Researcher: An arginine stands out at this site, the first of three clustered on one helix of the target, a response regulatory domain-containing protein from Planctomycetia.

The target sequence is: MIAYLSHDQVNRTLVRRMARRLGLDLVVLSLKEADQAVAADLLVLDLDSLPSDTRSKLFLRVGNGELRSGVAVHSYHLTSSEARTLQVAGVRVTRRLTAAVFVVRKLAVA

The starting antibody Fv is: VH: EVKLVESGGDLVKPGGSLKLSCAASGFTSDFSIDSWVRQTPDKRLEWVATIDDDGEEIYYPDSVKGRFTISRDNAKNTLYLQIDSLKSEDTAIYFCARYVADDDKTYWGQGTSVTVSS VL: DIVMTQSPATLSVTPGDRVSLSCRASQTIDNNVHWYQQKSHESPRLLIKFASQLLSGIPSRFSGSGSGSDFTLSINSVEPEDVGVYYCQNVYGMQFTFGGGTKLEIK

In silico complex, binder last:
């Protein structure tokens, strides 16, 4: 399963539309479904949308390699320290929403 | 450069109808959410309608539901707002606004003035 | 509809003051509030997303806090350029309703 997790209903709406137009098998999940999201084979995470506690917990788990999922992070607002932590962990970071969805497209075609 | 230009604002009587237009140009991203937001004479901002770029998801506040209709014609790059059963509280400057996700930015037009007066 | 109530309606301050602007939602909305600044004769400018996420290019003197139904925009040292009207906006449930605004002015 490939999942997109966001607490931002606007971004979830846009990503569903992108997935439909591109024919992607992408499940769009809200924060209520976070347990399902972290169990995905590939997780695209809208980090900026998350409440502070959830953001901190997921950032720590992703940065430490604690998820079985392959992870890509979408964020406009990473600090230099956060970006370095994710880079060291081998986590792809994207600033554009379309780039985050194209990570899914590339993997789905391959 | 991106541009949004509203038109169609007028002086109308209560109970009348009006159709506003918003011409968009210069946008290269497909992934946006478009809205009509009005500013009343007392400077309050009021969201009145939202539509996605396919026209499949549409939202209104209860205060205008049933009277306002947002639509789009993508061949013309134009967003519309049909306003029926106009009331005096509909007097405002009406703006179209486009949130472009890849820019993380909302673009605004200059506004078009609607006055509802006997 | 979710109603957003802002207070005070007007806030008169001296440059350098620390100020707090209040926004209360009519129900719990988690972090689903955005904050805008509108200067005279300009379109609204998004300052903060999701209660606390400061947008790029916004001065660090601005911050947002709160969750649930009570939210605060803070300016830790007001500058003359901060004059304008500040609006909170609900984004929970795709109901993008605005608060009534707080006018910030210099004495």
């Amino acid at each position: 399963m490939i999942a997109y997790l966001s607490h931002d209903q606007v971004n979830r709406t846009l990503v569903r539309r992108m997935a439909r137009r591109l024919g992607l098998d992408l499940v769009v999940l809200s924060l209520k479904e976070a347990d399902q999201a972290v169990a995905a084979d590939l997780l695209v995470l809208d980090l900026d949308s998350l409440p502070s506690d959830t953001r901190s917990k997921l950032f720590l788990r992703v940065g430490n390699g604690e998820l079985r999922s392959g992870v890509a992070v979408h964020s406009y607002h990473l600090t230099s320290s956060e970006a370095r932590t994710l880079q060291v962990a081998g986590v792809r970071v994207t600033r554009r929403l379309t780039a985050a969805v194209f990570v899914v497209r590339k993997l789905a075609v391959a | 450069e991106v541009k949004l230009v509203e038109s169609g604002g007028d002086l109308v009587k209560p109970g009348g109808s009006l159709k506003l237009s918003c011409a968009a140009s210069g946008f290269t991203s497909d992934f946006s959410i478009d809205s009509w937001v009005r500013q009343t004479p007392d400077k309050r901002l009021e969201w009145v309608a939202t539509i996605d770029d396919d026209g499949e998801e549409i939202y209104y506040p209860d205060s205008v539901k049933g009277r306002f209709t947002i639509s789009r014609d993508n061949a013309k790059n134009t967003l519309y707002l049909q306003i029926d059963s106009l009331k005096s509280e509909d007097t405002a400057i009406y703006f179209c606004a486009r949130y472009v996700a890849d820019d993380d930015k909302t673009y605004w037009g200059q506004g078009t003035s609607v006055t509802v007066s006997s | 509809d979710i109603v957003m109530t802002q207070s005070p309606a007007t806030l008169s301050v001296t440059p350098g003051d620390r100020v707090s602007l209040s926004c209360r939602a009519s129900q719990t909305i988690d972090n689903n509030v955005h904050w805008y600044q509108q200067k005279s004769h300009e379109s609204p400018r998004l300052l903060i997303k999701f209660a606390s996420q400061l947008l790029s290019g916004i001065p660090s003197r601005f911050s947002g806090s709160g969750s649930g139904s009570d939210f605060t925009l803070s300016i830790n040292s007001v500058e003359p350029e901060d004059v304008g009207v500040y609006y909170c906006q609900n984004v929970y449930g795709m109901q993008f309703t605005f608060g009534g605004g707080t006018k910030l002015e210099i004495k």

Modeller: Every structure and effect here comes from a prediction of the interface, not from measurement. Numbering runs sequentially along each chain, without a standard antibody scheme.

Researcher: What do heavy-chain Val100Thr and light-chain Leu54Ser do?

Modeller: The candidate ranks worse than the start. Thr100 in CDR-H3 brushes target Leu14, where valine had no consistent contact, and CDR-L2 position 54 grazes target His77 either way. Heavy-chain Phe31 loses target Thr98, but other contacts form, so the cause is unclear.

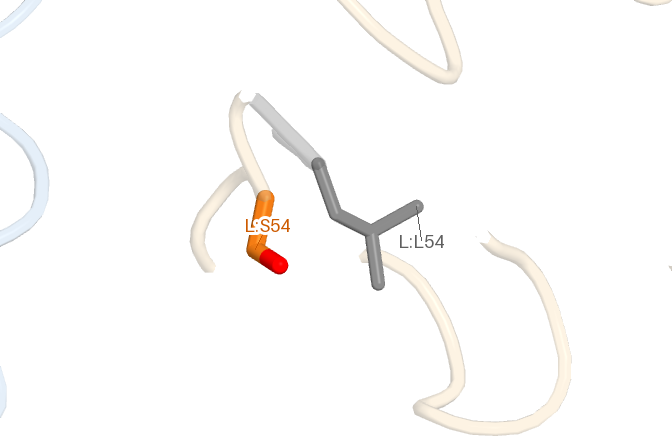
Light-chain Leu54Ser, with the old side chain gray and the new orange; target residues, blue elsewhere, are too distant to draw. The close-ups each come from a single predicted structure, whose polar contacts are dashed; some don't hold up in repeat predictions, and the text doesn't count them.

Researcher: And heavy-chain Asp104Tyr with light-chain Ser56Trp?

Modeller: The modelled interaction gets weaker. Tyr104 rests against target Tyr76 as aspartate did, while Trp56 loses serine's light touch on target Tyr76 and His77. Heavy-chain Ala101 also loses its backbone hydrogen bond to that tyrosine, suggesting added bulk disturbs this edge.

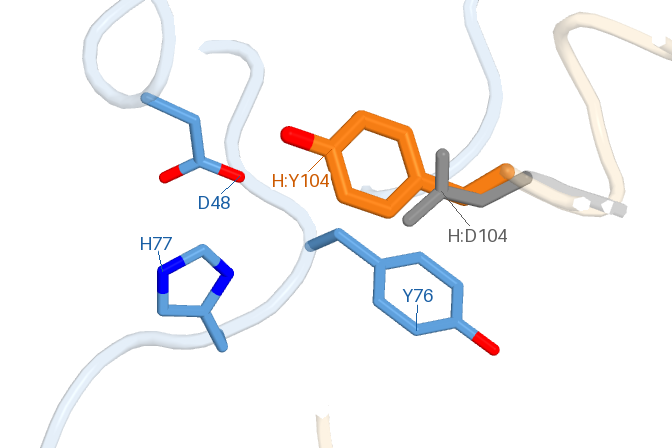
Heavy-chain Asp104Tyr with target Asp48, Tyr76 and His77.

Researcher: What about heavy-chain Phe31Asn and light-chain Gly93Asp?

Modeller: That is a poorer predicted binder. In CDR-H1, Asn31 keeps target Met18 and hydrogen-bonds to Arg17, but loses Thr98. Asp93 retains glycine's backbone bond to target Gln9. The new polar bond may not repay the lost nonpolar surface.

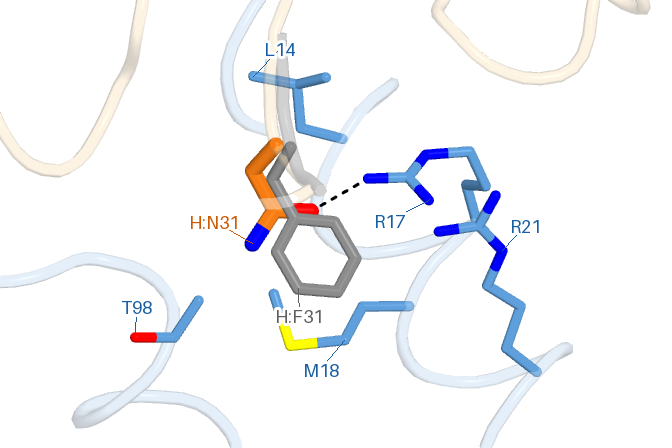
Heavy-chain Phe31Asn with target Arg17, Met18 and Thr98.

Researcher: How do light-chain Asn32Ser and Gly93Asn fare?

Modeller: The ranking is essentially unchanged, so the start stays. Position 32 in CDR-L1 skims target His7 either way. Hydrogen bonds from position 93 to target Gln9 and light-chain Asn31 to target His7 disappear, apparently at little cost.

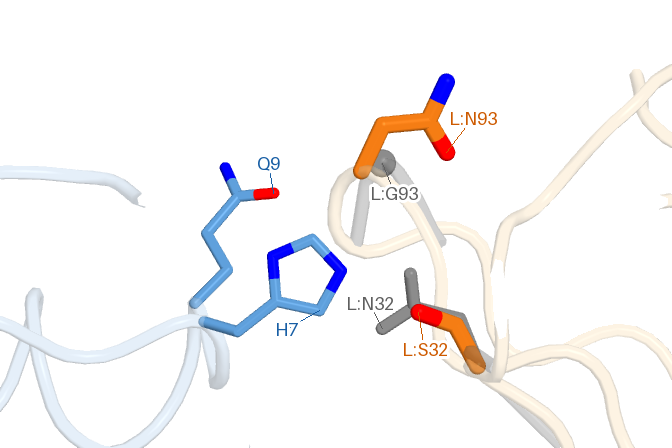
Light-chain Asn32Ser and Gly93Asn with target His7 and Gln9.

Researcher: What follows from heavy-chain Asp54Glu and light-chain Gln53Leu?

Modeller: The modelled interaction gets stronger, making this the best design so far. In CDR-H2, the longer Glu54 keeps the salt bridge to target Arg21 and adds one to Arg17. In CDR-L2, Leu53 settles against target Asp48 and His77, which glutamine only grazed, and light-chain Ser56 gains hydrogen bonds to that histidine. Greater reach and closer packing could both contribute.

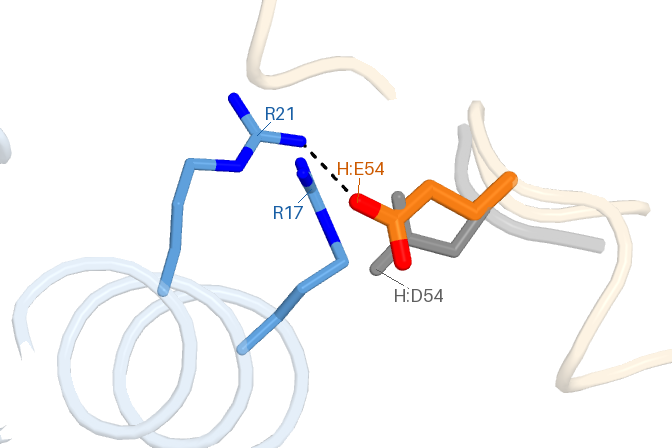
Heavy-chain Asp54Glu with target Arg17 and Arg21.

Researcher: On that background, what about light-chain Asn31Gln and Met94Asn?

Modeller: It ranks far worse. Gln31 stays against target Pro51 but loses asparagine's hydrogen bond to the target's Ser49 backbone. In CDR-L3, Asn94 trades methionine's packing against target Gln9 and Val10 for a backbone bond to Gln9. Either loss could matter.

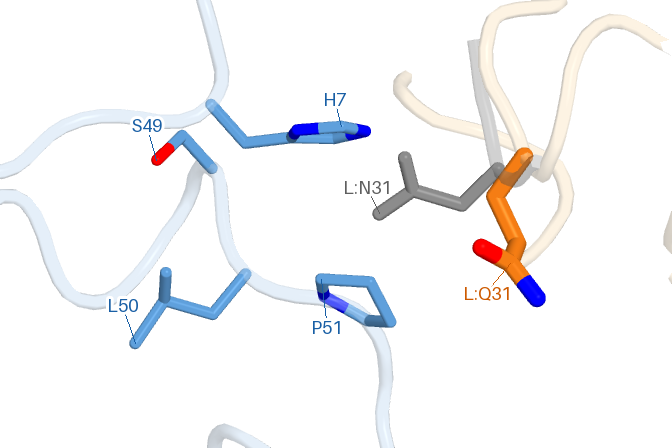
Light-chain Asn31Gln with target Ser49 and Pro51.

Researcher: And heavy-chain Asp102Tyr with light-chain Phe50Thr?

Modeller: This is expected to be a much weaker binder. Asp102 in CDR-H3 had a salt bridge to target Arg96 and hydrogen bonds to Thr98 and the Leu97 and Thr98 backbone. Phe50 in CDR-L2 covered target Asp8, Asp48 and Ser49. The mutations remove a compact charged group and a broad ring, but the candidate cannot be placed reliably, so its contacts are unknown.

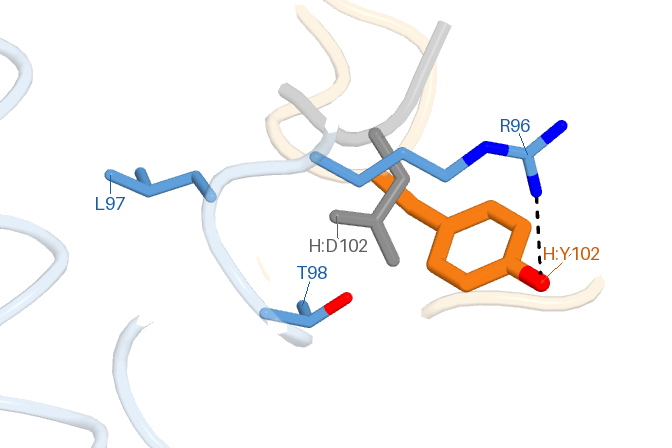
Heavy-chain Asp102Tyr with target Arg96, Leu97 and Thr98.

Researcher: What happens with heavy-chain Glu54Asp and light-chain Asn31Tyr?

Modeller: The pair is expected to reduce affinity. Tyr31 preserves contact with target Pro51 and the bond to Ser49, and adds packing against His7. The shorter Asp54 loses its salt bridges to target Arg17 and Arg21, a plausible cause, though the tyrosine may share responsibility.

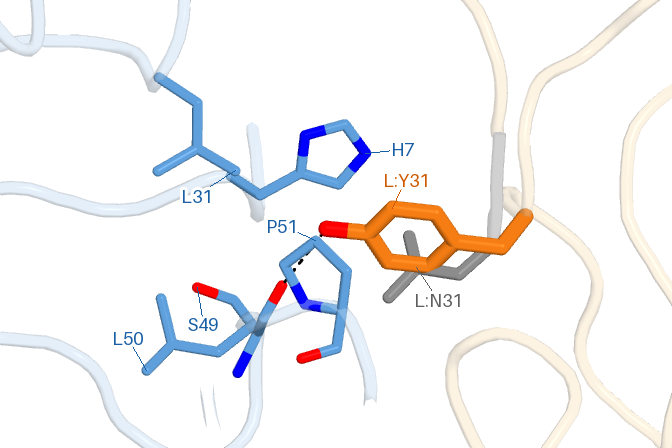
Light-chain Asn31Tyr with target His7, Ser49 and Pro51.

Researcher: Suppose heavy-chain Glu54Asp comes with light-chain Phe50Val instead?

Modeller: The modelled interaction gets much weaker. Here Asp54 bridges target Arg17 and Arg20, losing Arg21. Val50 loses target Asp8 and scarcely reaches Asp48 and Ser49, while light-chain Leu55 and Ser56 lose contacts with target His77. The larger drop suggests the ring supports this whole patch.

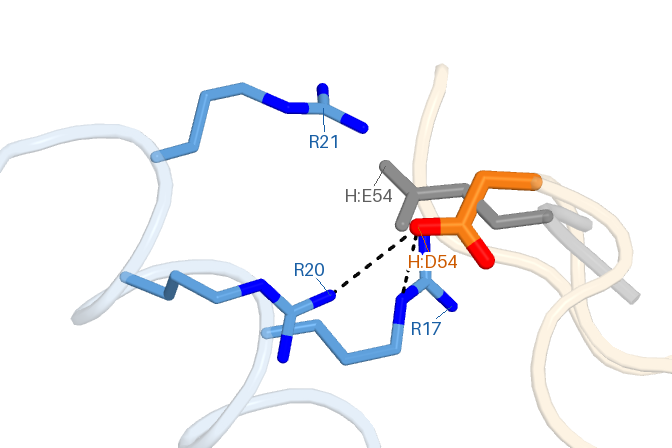
Heavy-chain Glu54Asp with target Arg17, Arg20 and Arg21.

Researcher: What about heavy-chain Ser29Asp and light-chain Gly93Asn?

Modeller: It ranks level with the best design so far and is not kept. Position 29 in CDR-H1 has no lasting target contact with either residue, and position 93 still only brushes target Gln9.

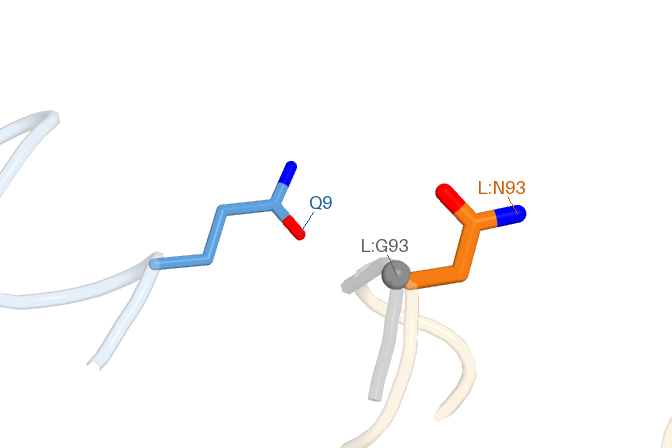
Light-chain Gly93Asn with target Gln9.

Researcher: And light-chain Asn32Leu with Leu54Ser?

Modeller: That is a better predicted binder and becomes the best design so far. Leu32 lies against target His7, which asparagine only skimmed, while position 54 stays marginal to target His77. Heavy-chain Asp53 gains a salt bridge to target Arg21, and light-chain Ser56 loses its side-chain bond to His77. Leu54Ser also appeared in a losing candidate, so nonpolar contact with the His7 ring is the likelier explanation, though it is not isolated.

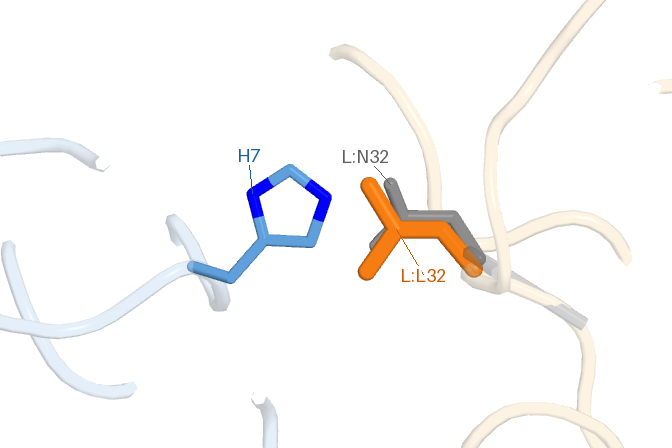
Light-chain Asn32Leu with target His7.

Researcher: From there, what do heavy-chain Phe31Val and Tyr59Val do?

Modeller: Predicted binding holds steady, and neither is carried forward. Val31 keeps target Met18 and picks up Leu14 while losing Arg17, Arg21 and Thr98. Position 59 in CDR-H2 gives up only a glancing contact with target Gln9. Set beside the asparagine result, this suggests nonpolar character matters more than a ring at position 31.

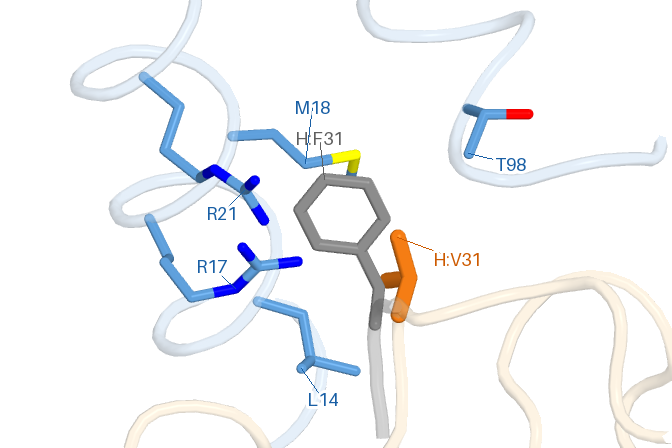
Heavy-chain Phe31Val with target Leu14, Arg17, Met18, Arg21 and Thr98.

Researcher: How about heavy-chain Tyr99Leu and light-chain Leu32His?

Modeller: A large reduction in affinity is expected. His32 stays against target His7 and adds a bond to its backbone. But Leu99 in CDR-H3 loses tyrosine's contacts with target Val10 and Leu14, and heavy-chain Ala101 loses target Tyr76 and Leu97. The ring may both cover that hydrophobic patch and position the loop.

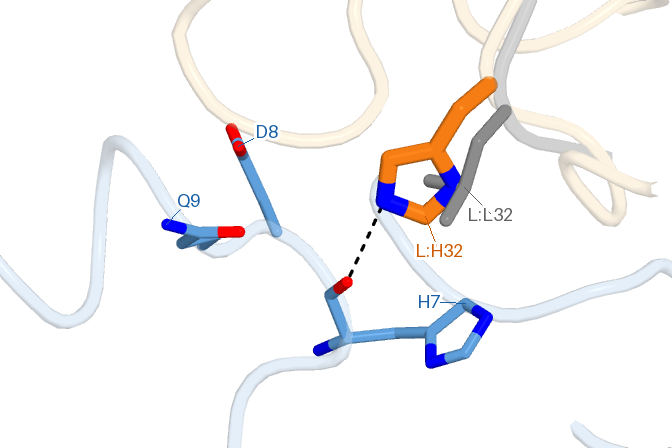
Light-chain Leu32His with target His7, Asp8 and Gln9.

Researcher: And light-chain Asp30Asn with Phe96Tyr?

Modeller: This candidate ranks worse. In CDR-L1, Asn30 loses aspartate's hydrogen bond and close contact with target His7. In CDR-L3, Tyr96 only grazes target Val10, where phenylalanine sat snugly. The missing charge or an added hydroxyl beside a nonpolar group could be responsible.

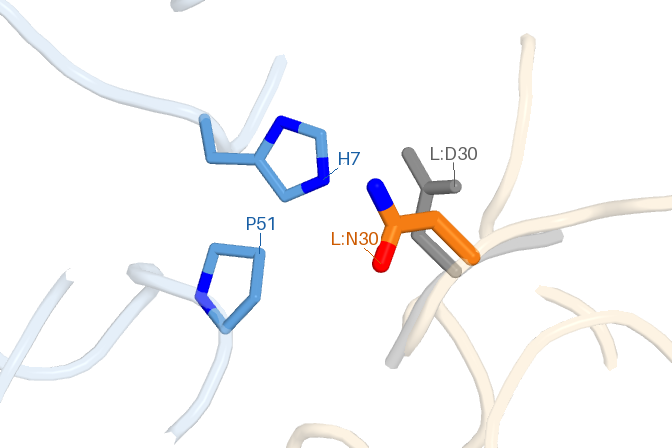
Light-chain Asp30Asn with target His7 and Pro51.

Researcher: What about heavy-chain Asp53Ser and light-chain Gly93Pro?

Modeller: The modelled interaction stays about the same, so neither is kept. Ser53 loses salt bridges to target Arg17 and Arg21, and heavy-chain Glu54 loses its bridge to Arg17. Heavy-chain Glu57 now pairs with that arginine, perhaps compensating. Pro93, like glycine, is marginal to target Gln9.

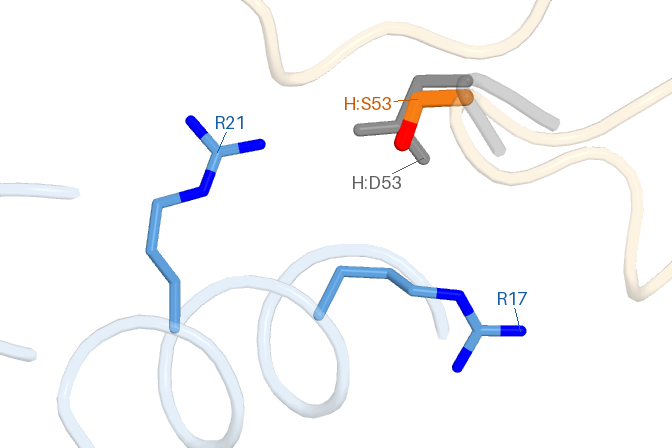
Heavy-chain Asp53Ser with target Arg17 and Arg21.

Researcher: Which design comes out best overall?

Modeller: The one carrying heavy-chain Asp54Glu and light-chain Asn32Leu, Gln53Leu and Leu54Ser. It ranks far better than the start, with a confidently predicted interface.

Its sequence is: VH: EVKLVESGGDLVKPGGSLKLSCAASGFTSDFSIDSWVRQTPDKRLEWVATIDDEGEEIYYPDSVKGRFTISRDNAKNTLYLQIDSLKSEDTAIYFCARYVADDDKTYWGQGTSVTVSS VL: DIVMTQSPATLSVTPGDRVSLSCRASQTIDNLVHWYQQKSHESPRLLIKFASLSLSGIPSRFSGSGSGSDFTLSINSVEPEDVGVYYCQNVYGMQFTFGGGTKLEIK

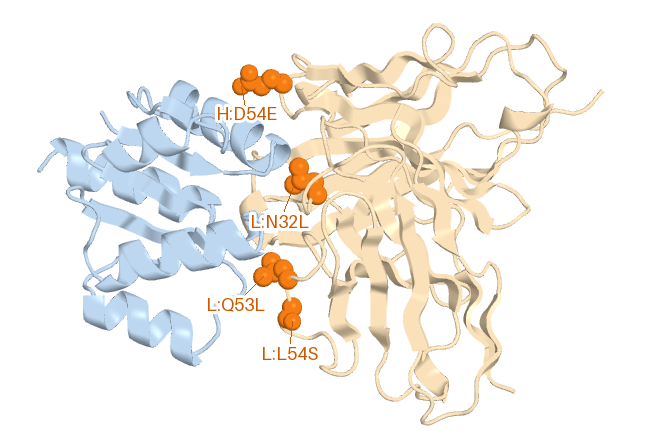
The final complex, with the target pale blue, the binder pale orange and side chains that differ from the start as orange spheres.

Researcher: What does this target want from a binder?

Modeller: The predictions favor an acidic CDR-H2 facing target Arg17, Arg20 and Arg21, with glutamate at heavy-chain 54. They favor heavy-chain Tyr99 over target Val10 and Leu14, Asp102 beside target Arg96 to Thr98, and a nonpolar heavy-chain residue 31 against target Met18.

On the light chain, they favor Asp30 and Leu32 at target His7, Asn31 bonding to the target's Ser49 backbone, Phe50 across target Asp8, Asp48 and Ser49, Leu53 at target His77, and Met94 and Phe96 around target Val10. Light-chain 93 appears permissive.

Because the mutations come in pairs, these assignments remain inferences. The predictions argue against shrinking heavy-chain Tyr99 or light-chain Phe50, crowding the target's Tyr76 edge, and making the contacts around its Val10 and Met18 more polar.